The target is a MoaF-like domain-containing protein from Bacteroidota: MKKVIFIIMILTTIISCKNQNESKDELTEMEKGRPKETVSLSGKSFEYNYGDYVYEVNFKSETTLHWKCVKGNEKGREADETYSKQKLNNYTLFISWVEEDGLGVSQVINLKNNTVNTFLKIGKEIIPIAGTIHELQKLDE

The starting binder is a nanobody: EVQLVESGGGLVQAGESLRLSCAASGSVDHLLRMGWYRQPPGKQREGVAAINFIDMTRYAESVKGRFAISKANAKNTVYLQMNSLRPEDTAVYYCKVWHGNEDYWGQGTQVTVSS

Predicted complex (target, then binder):
Amino acid sequence: MKKVIFIIMILTTIISCKNQNESKDELTEMEKGRPKETVSLSGKSFEYNYGDYVYEVNFKSETTLHWKCVKGNEKGREADETYSKQKLNNYTLFISWVEEDGLGVSQVINLKNNTVNTFLKIGKEIIPIAGTIHELQKLDE
Amino acid sequence: EVQLVESGGGLVQAGESLRLSCAASGSVDHLLRMGWYRQPPGKQREGVAAINFIDMTRYAESVKGRFAISKANAKNTVYLQMNSLRPEDTAVYYCKVWHGNEDYWGQGTQVTVSS
């Protein structure tokens, strides 16, 4: 998969050299306010690790995802969801969906520091959970 | 549509134990919150214990340390283990589940604790 993370050009008035070639192959921080490049989740899978519960989440498109519980009391459960997304910055997304059983899910994922912070909503009950998020390498078949 | 069937009630002596079961059936594949309520004679219905789908539990103060809620996801069943029963635990016990933005109630099972 070609995922080109743009090298942030650090503009310094002191250095006349072109620094865009000296960065690592991947850009670890997206430049704030650059409208040309947008982090896309589509086609990627992630591990959400909340500790006692672990999920694999495949973002099938810009509006659909599939999740599967791989650790915890609901291990083996999975479903497709239609989600809504707000881009907070080039590495932070605010994502929300409601599951068929009425569970509300709202989460902020930060791909720079690999965190996920989620509110689960069960009627009037709101449950905060937090964990880490890591992209999974898709196995070729 | 969810249907709930409670079982396990009965007459016991103070200090004894009972285990209540509530089996959910119908259009259910996953229950997010399940709980037990009770209505003592001549009193209002009150909450006893609750468990959600990530196993967080809550108990009424009057039953903490004596009662334990648990569930079996494969059976869509919630349990209430009631230990060290007292005459004031005498009530009709109701199962409640929350699913699809609606509450569903069981028919109730009588628990009577004699001194």

The site lies mostly on strands, where L103, L120, I122 and I127 offer greasy surface. Around them are the acids E74, E99, D101 and E125, the basic R77, and a cluster of tyrosines, Y50, Y53 and Y55. Names like these always mean target residues. Binder residues go by position, counted sequentially along the chain rather than by an antibody scheme. All structures and outcomes here are computed, not measured.

The first trial changes L to I at position 32, R to V at 33 and R to E at 58. The leucine rests against D101, L103 and I122. Both arginines form salt bridges with E125, and the one at 33 also hydrogen bonds to the backbone of I122. Is this a better binder, a worse one, or equivalent? Much worse, by prediction, with no reliable docked position. Removing two positive charges and adding a negative one near E125 is a plausible cause, though the changes aren't separated.

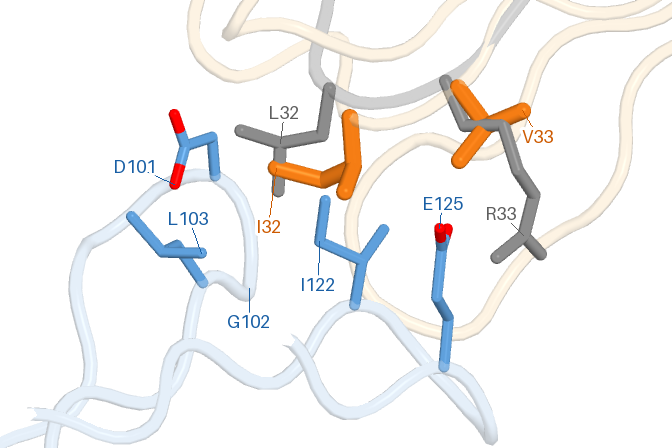
L to I at 32 and R to V at 33 near D101, L103, I122 and E125, with the variant overlaid on the earlier pose (old side chains gray, new orange, target residues blue). The close-ups each come from a single predicted structure, whose polar contacts are dashed; a bond that most other predictions lack is treated as absent in the text.

Suppose we swap only L to I at position 32, at that same contact with D101, L103 and I122. Is that an upgrade? No, a predicted downgrade. Isoleucine touches the same three residues, so the contacts don't explain it. Branching closer to the backbone may fit less comfortably.

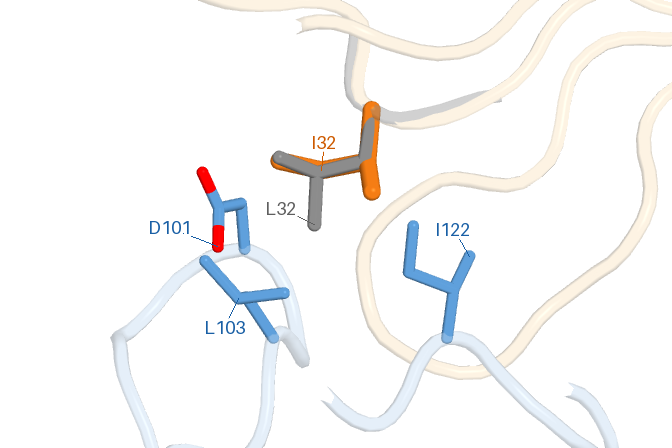
L to I at 32 beside D101, L103 and I122, with the old binder overlaid on the new pose.

Does L to F at position 32, putting a ring where leucine meets those residues, strengthen the hold? No, predicted binding gets much weaker, and the binder finds no convincing placement. The spot seems to select for shape as well as greasiness.

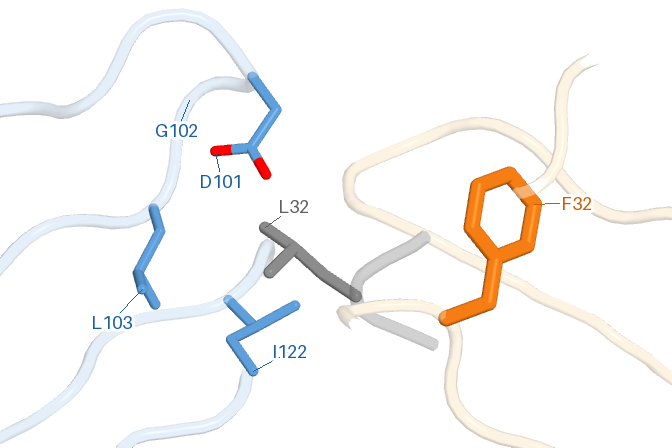
L to F at 32 with D101, G102, L103 and I122.

The glycine at position 100, in CDR3, makes a backbone-to-backbone hydrogen bond with D101. Does G to Q improve complementarity? Yes, predicted binding improves, and this becomes the current lead. Glutamine keeps that bond, lies against D101 and adds a hydrogen bond to the backbone of E100. A polar side chain probably suits this exposed target loop.

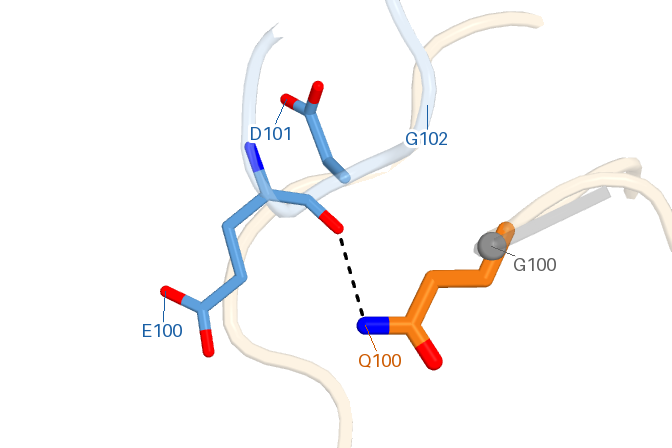
G to Q at 100 with E100, D101 and G102.

Next come H to D at position 30, L to R at 32 and F to Y at 53. The histidine hydrogen bonds to E74, R77 and D101, the leucine sits by L103 and I122, and the phenylalanine covers E74, L103, L120 and I122. A help, a hindrance, or neither? A predicted hindrance. The aspartate pairs with R77, the arginine bridges to E74, E99 and D101 while approaching R77's like charge, and tyrosine keeps the old ring's contacts. But position 100 loses its hydrogen bonds. New salt bridges evidently don't guarantee a gain.

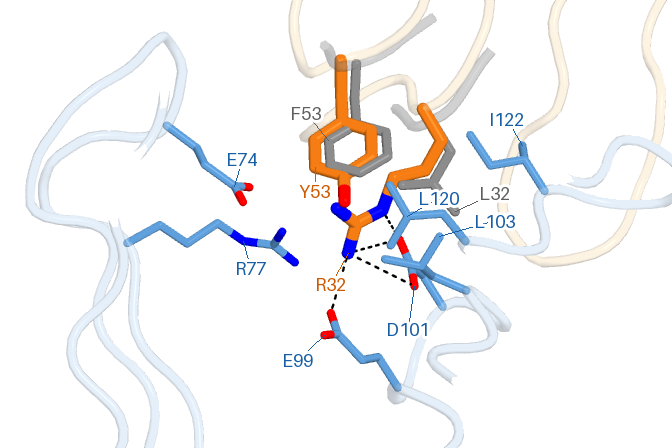
F to Y at 53 and L to R at 32 among E74, R77, E99, D101, L103 and I122.

How do L to P at position 32 and F to Y at 53 compare, replacing two residues that both touch L103 and I122? The predicted binder is much worse, with no dependable pose. Proline may distort CDR1, although its effect isn't isolated.

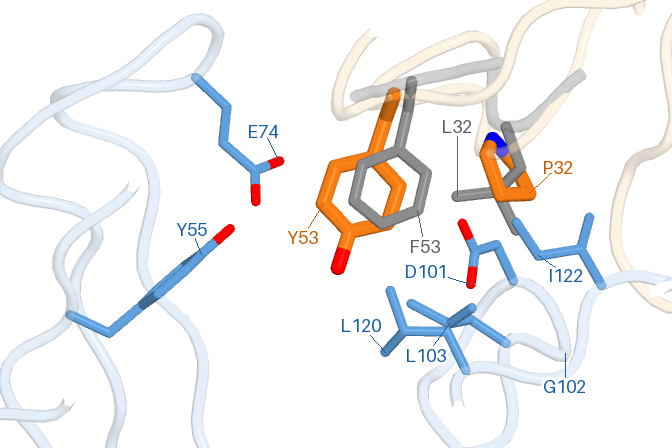
F to Y at 53 and L to P at 32 near E74, D101, L103, L120 and I122.

Suppose we try H to R at position 30, where histidine bonds to E74, R77 and D101. An upgrade? Yes, a predicted upgrade, and it is carried forward. Arginine forms salt bridges with E74, E99 and D101, while the aspartate at 29 now pairs with R77. Reaching the acid cluster apparently outweighs having R77's positive charge nearby.

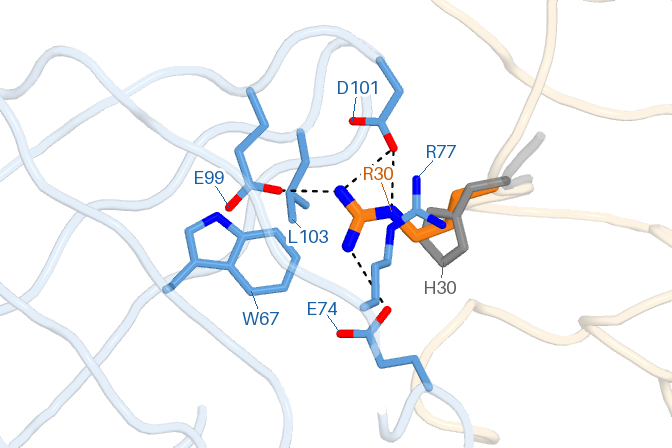
H to R at 30 with E74, R77, E99 and D101.

In CDR2, the phenylalanine at 53 spans E74, L103, L120 and I122, and the isoleucine at 54 touches Y53. Do F to L at position 53 and I to L at 54 tighten the grip? Yes, binding is predicted to strengthen, giving a new current lead. Position 53 gives up the ring's contacts and makes a backbone hydrogen bond to N73. Position 54 adds L120, and the asparagine at 52 bonds to E125. The loop may settle better with this pair, though neither change can claim the credit.

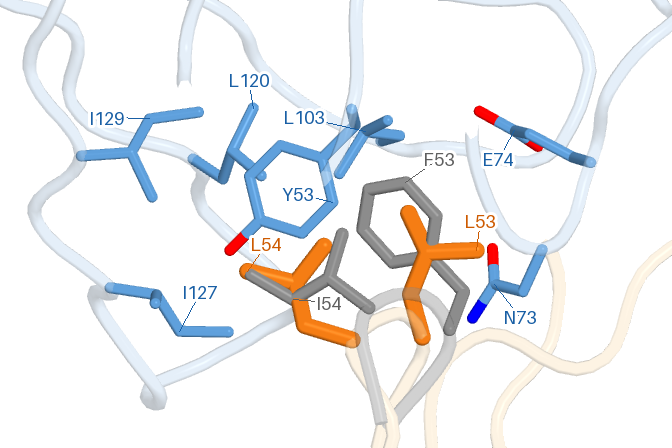
F to L at 53 and I to L at 54 near Y53, N73, E74, L103 and L120.

That asparagine lies against E125 as well as bonding to it. Does N to F at position 52 improve the fit? No, predicted binding worsens. The ring contacts I122, E125 and I127, but the hydrogen bonds from 52 to E125 and from 53 to N73 disappear. In this setting, the extra packing seems not to repay those losses.

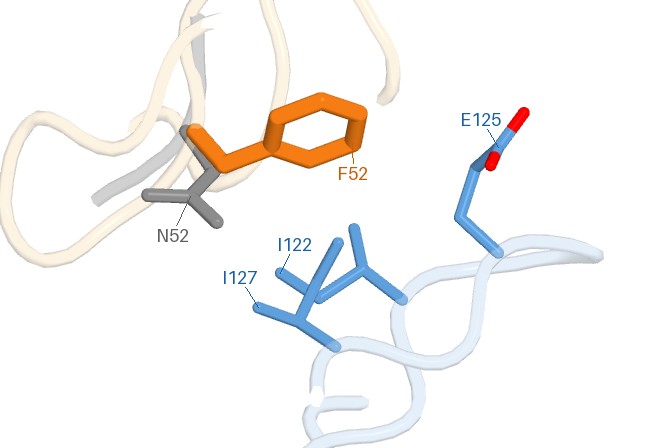
N to F at 52 with I122, E125 and I127, the old binder overlaid on the new pose.

Now take R to F at position 30, R to H at 33 and W to N at 98. These residues respectively bridge the acid cluster, bond to the I122 backbone, and cover G102, I122 and G123. What's the verdict? A major hindrance, as modelled. Phenylalanine touches E74 and R77 without salt bridges, the other two only graze the target, and position 29 loses its pairing with R77. The combined loss of charge and reach is the likely cause.

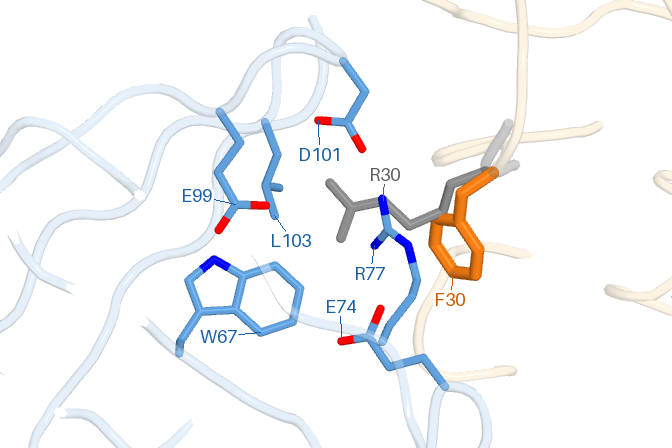
R to F at 30 with E74, R77, E99 and D101.

Consider R to Y at position 30, L to Y at 32 and H to W at 99. All three old residues contact D101, and the arginine also holds E74 and E99. Better, worse or equivalent? Much worse in the prediction, which yields no trustworthy complex. Lost salt bridges and crowding by large rings could both contribute.

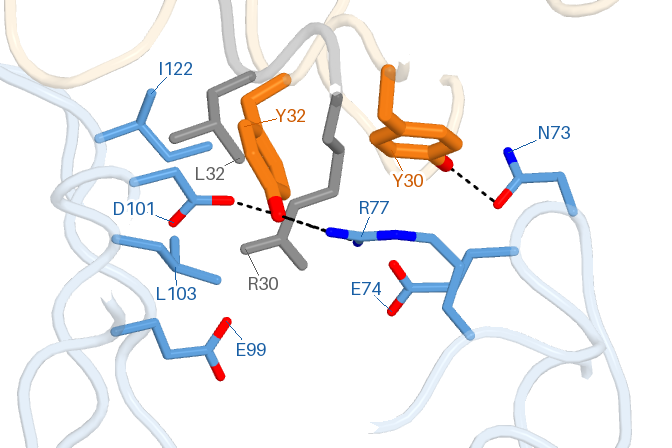
R to Y at 30 and L to Y at 32 near E74, R77, E99, D101, L103 and I122.

Suppose we make D to G at position 29, L to V at 54 and D to S at 55. The old residues pair with R77, touch Y53 and L120, and bond to N73, respectively. Is that an upgrade? No, a computed downgrade. Glycine holds R77 only through its backbone, valine shifts to I127, and serine bonds to Y53 instead. These shorter side chains probably make poorer substitutes for the contacts they give up.

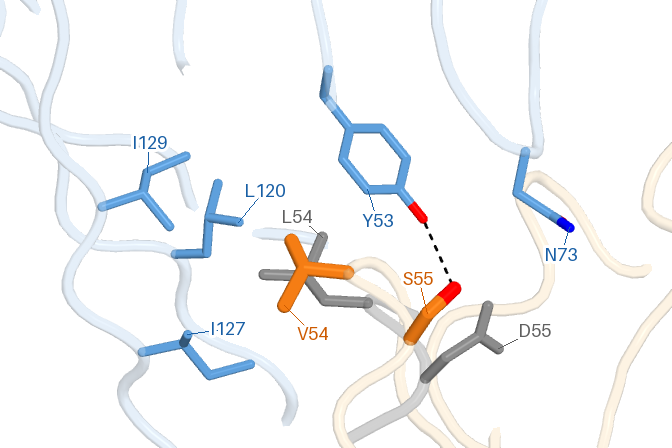
L to V at 54 and D to S at 55 near Y53, N73, L120 and I127.

The leucine at 32 and the tryptophan at 98 both lean on I122. Do L to Y at position 32 and W to H at 98 strengthen binding? No, it is predicted to be much weaker, with no clear docking arrangement. That echoes the lone phenylalanine at 32, though histidine may share the blame.

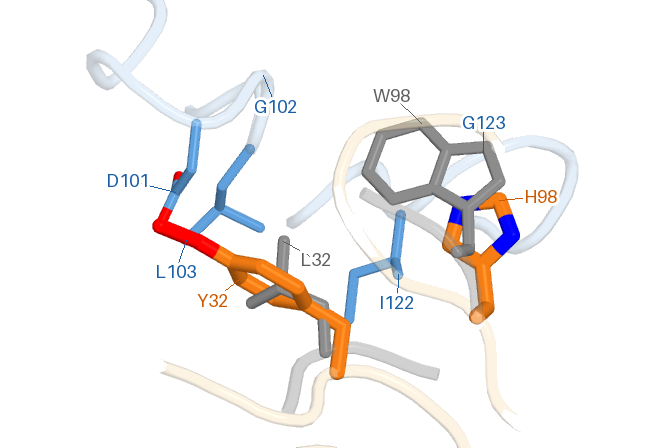
L to Y at 32 and W to H at 98 with D101, G102, L103, I122 and G123.

Does R to T at position 33, where arginine bonds to the backbone of I122, improve complementarity? No, predicted binding worsens sharply. Threonine touches I122 but loses the bond. It is probably too short, and it also removes a positive charge near E125.

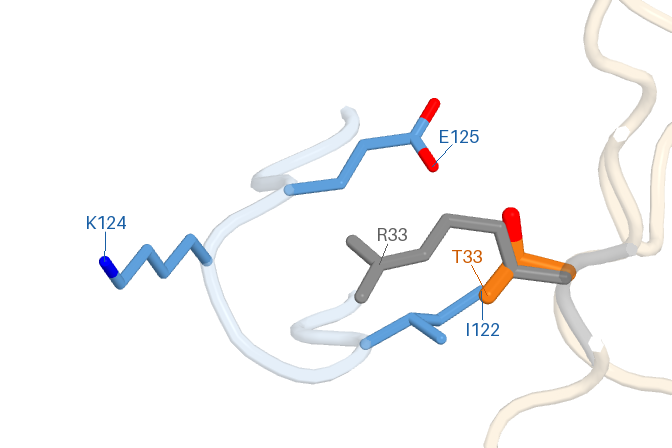
R to T at 33 with I122, K124 and E125.

Is N to D at position 52, replacing the amide that bonds to E125, a help or a hindrance? A large predicted hindrance. Aspartate touches I127 but puts a negative charge beside E125. With size almost unchanged, repulsion and the lost hydrogen bond are the likely reasons.

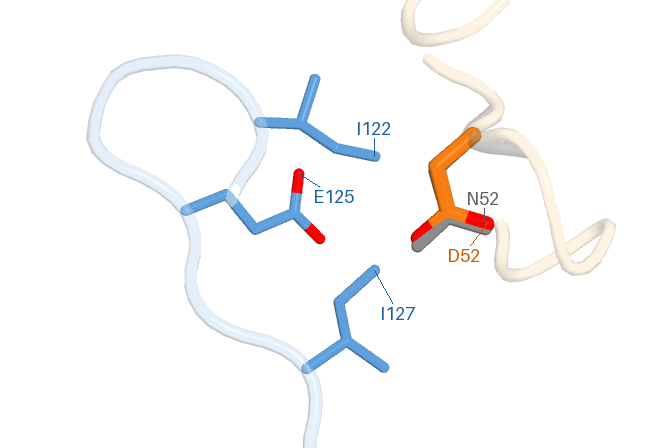
N to D at 52 with I122, E125 and I127.

Next are N to F at position 52, W to Y at 98 and N to E at 101. The first asparagine bonds to E125, the tryptophan covers G102, I122 and G123, and the second asparagine has no consistent contact. Better, worse or equivalent? A better binder by prediction, and all three join the current lead. Phenylalanine meets I122, E125 and I127, tyrosine keeps I122 and G123, and glutamate takes over G102. Position 53 gains L103, and 54 reaches Y50 and Y55. Since phenylalanine alone did worse, the CDR3 changes may let the binder sit in a way that suits it.

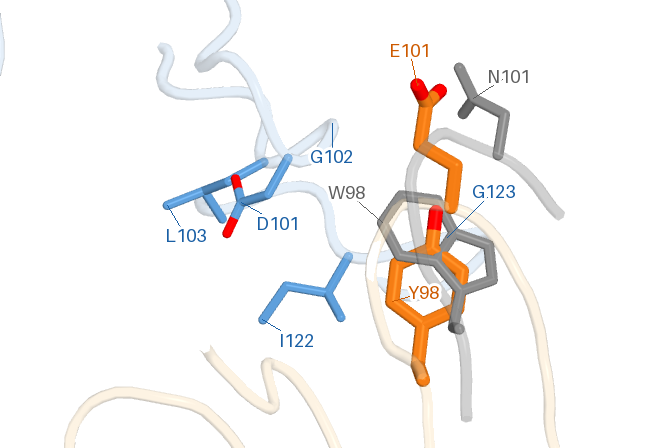
W to Y at 98 and N to E at 101 with D101, G102, L103, I122 and G123.

Suppose we swap F to S at position 52 and R to K at 58. The ring lies across I122, E125 and I127, while the arginine pairs with E125 and bonds to the I126 backbone. An upgrade? No, a steep predicted downgrade. Serine bonds to E125 and lysine keeps the salt bridge, but the ring's packing and the I126 bond vanish, and position 54 leaves Y50 and Y55. Holding E125 alone seems insufficient.

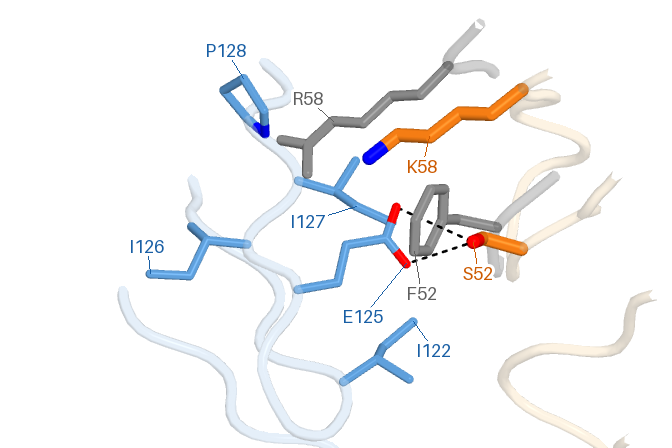
F to S at 52 and R to K at 58 with I122, E125, I126 and I127.

The best design overall has R at 30, F at 52, L at 53 and 54, Y at 98, Q at 100 and E at 101. It is predicted to bind far better than the start, with a confidently modelled interface: EVQLVESGGGLVQAGESLRLSCAASGSVDRLLRMGWYRQPPGKQREGVAAIFLLDMTRYAESVKGRFAISKANAKNTVYLQMNSLRPEDTAVYYCKVYHQEEDYWGQGTQVTVSS

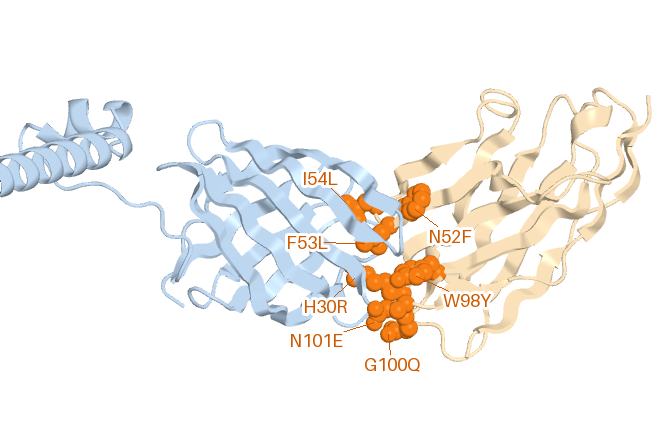
The final complex, with the target pale blue, the binder pale orange and side chains that differ from the start as orange spheres.

So what does this target want? The predictions favor greasy side chains over its strands, with matched charges around them. Leucine at 32 fits against L103 and I122, leucines at 53 and 54 meet L103 and the tyrosines, and methionine at 56 covers I127 and I129. Phenylalanine at 52 is favored only alongside tyrosine at 98 and glutamate at 101.

Among polar residues, the predictions favor arginine at 30 for E74, E99 and D101, and glutamine at 100 beside D101. The best design also keeps aspartate at 29 for R77, aspartate at 55 for Y53 and N73, and arginine at 58 for E125 and I126. Arginine at 33 looks worth retaining, although it shows no steady contact in the final model. The predictions argue against rings or isoleucine at 32, a short side chain at 33, and an acid facing E125.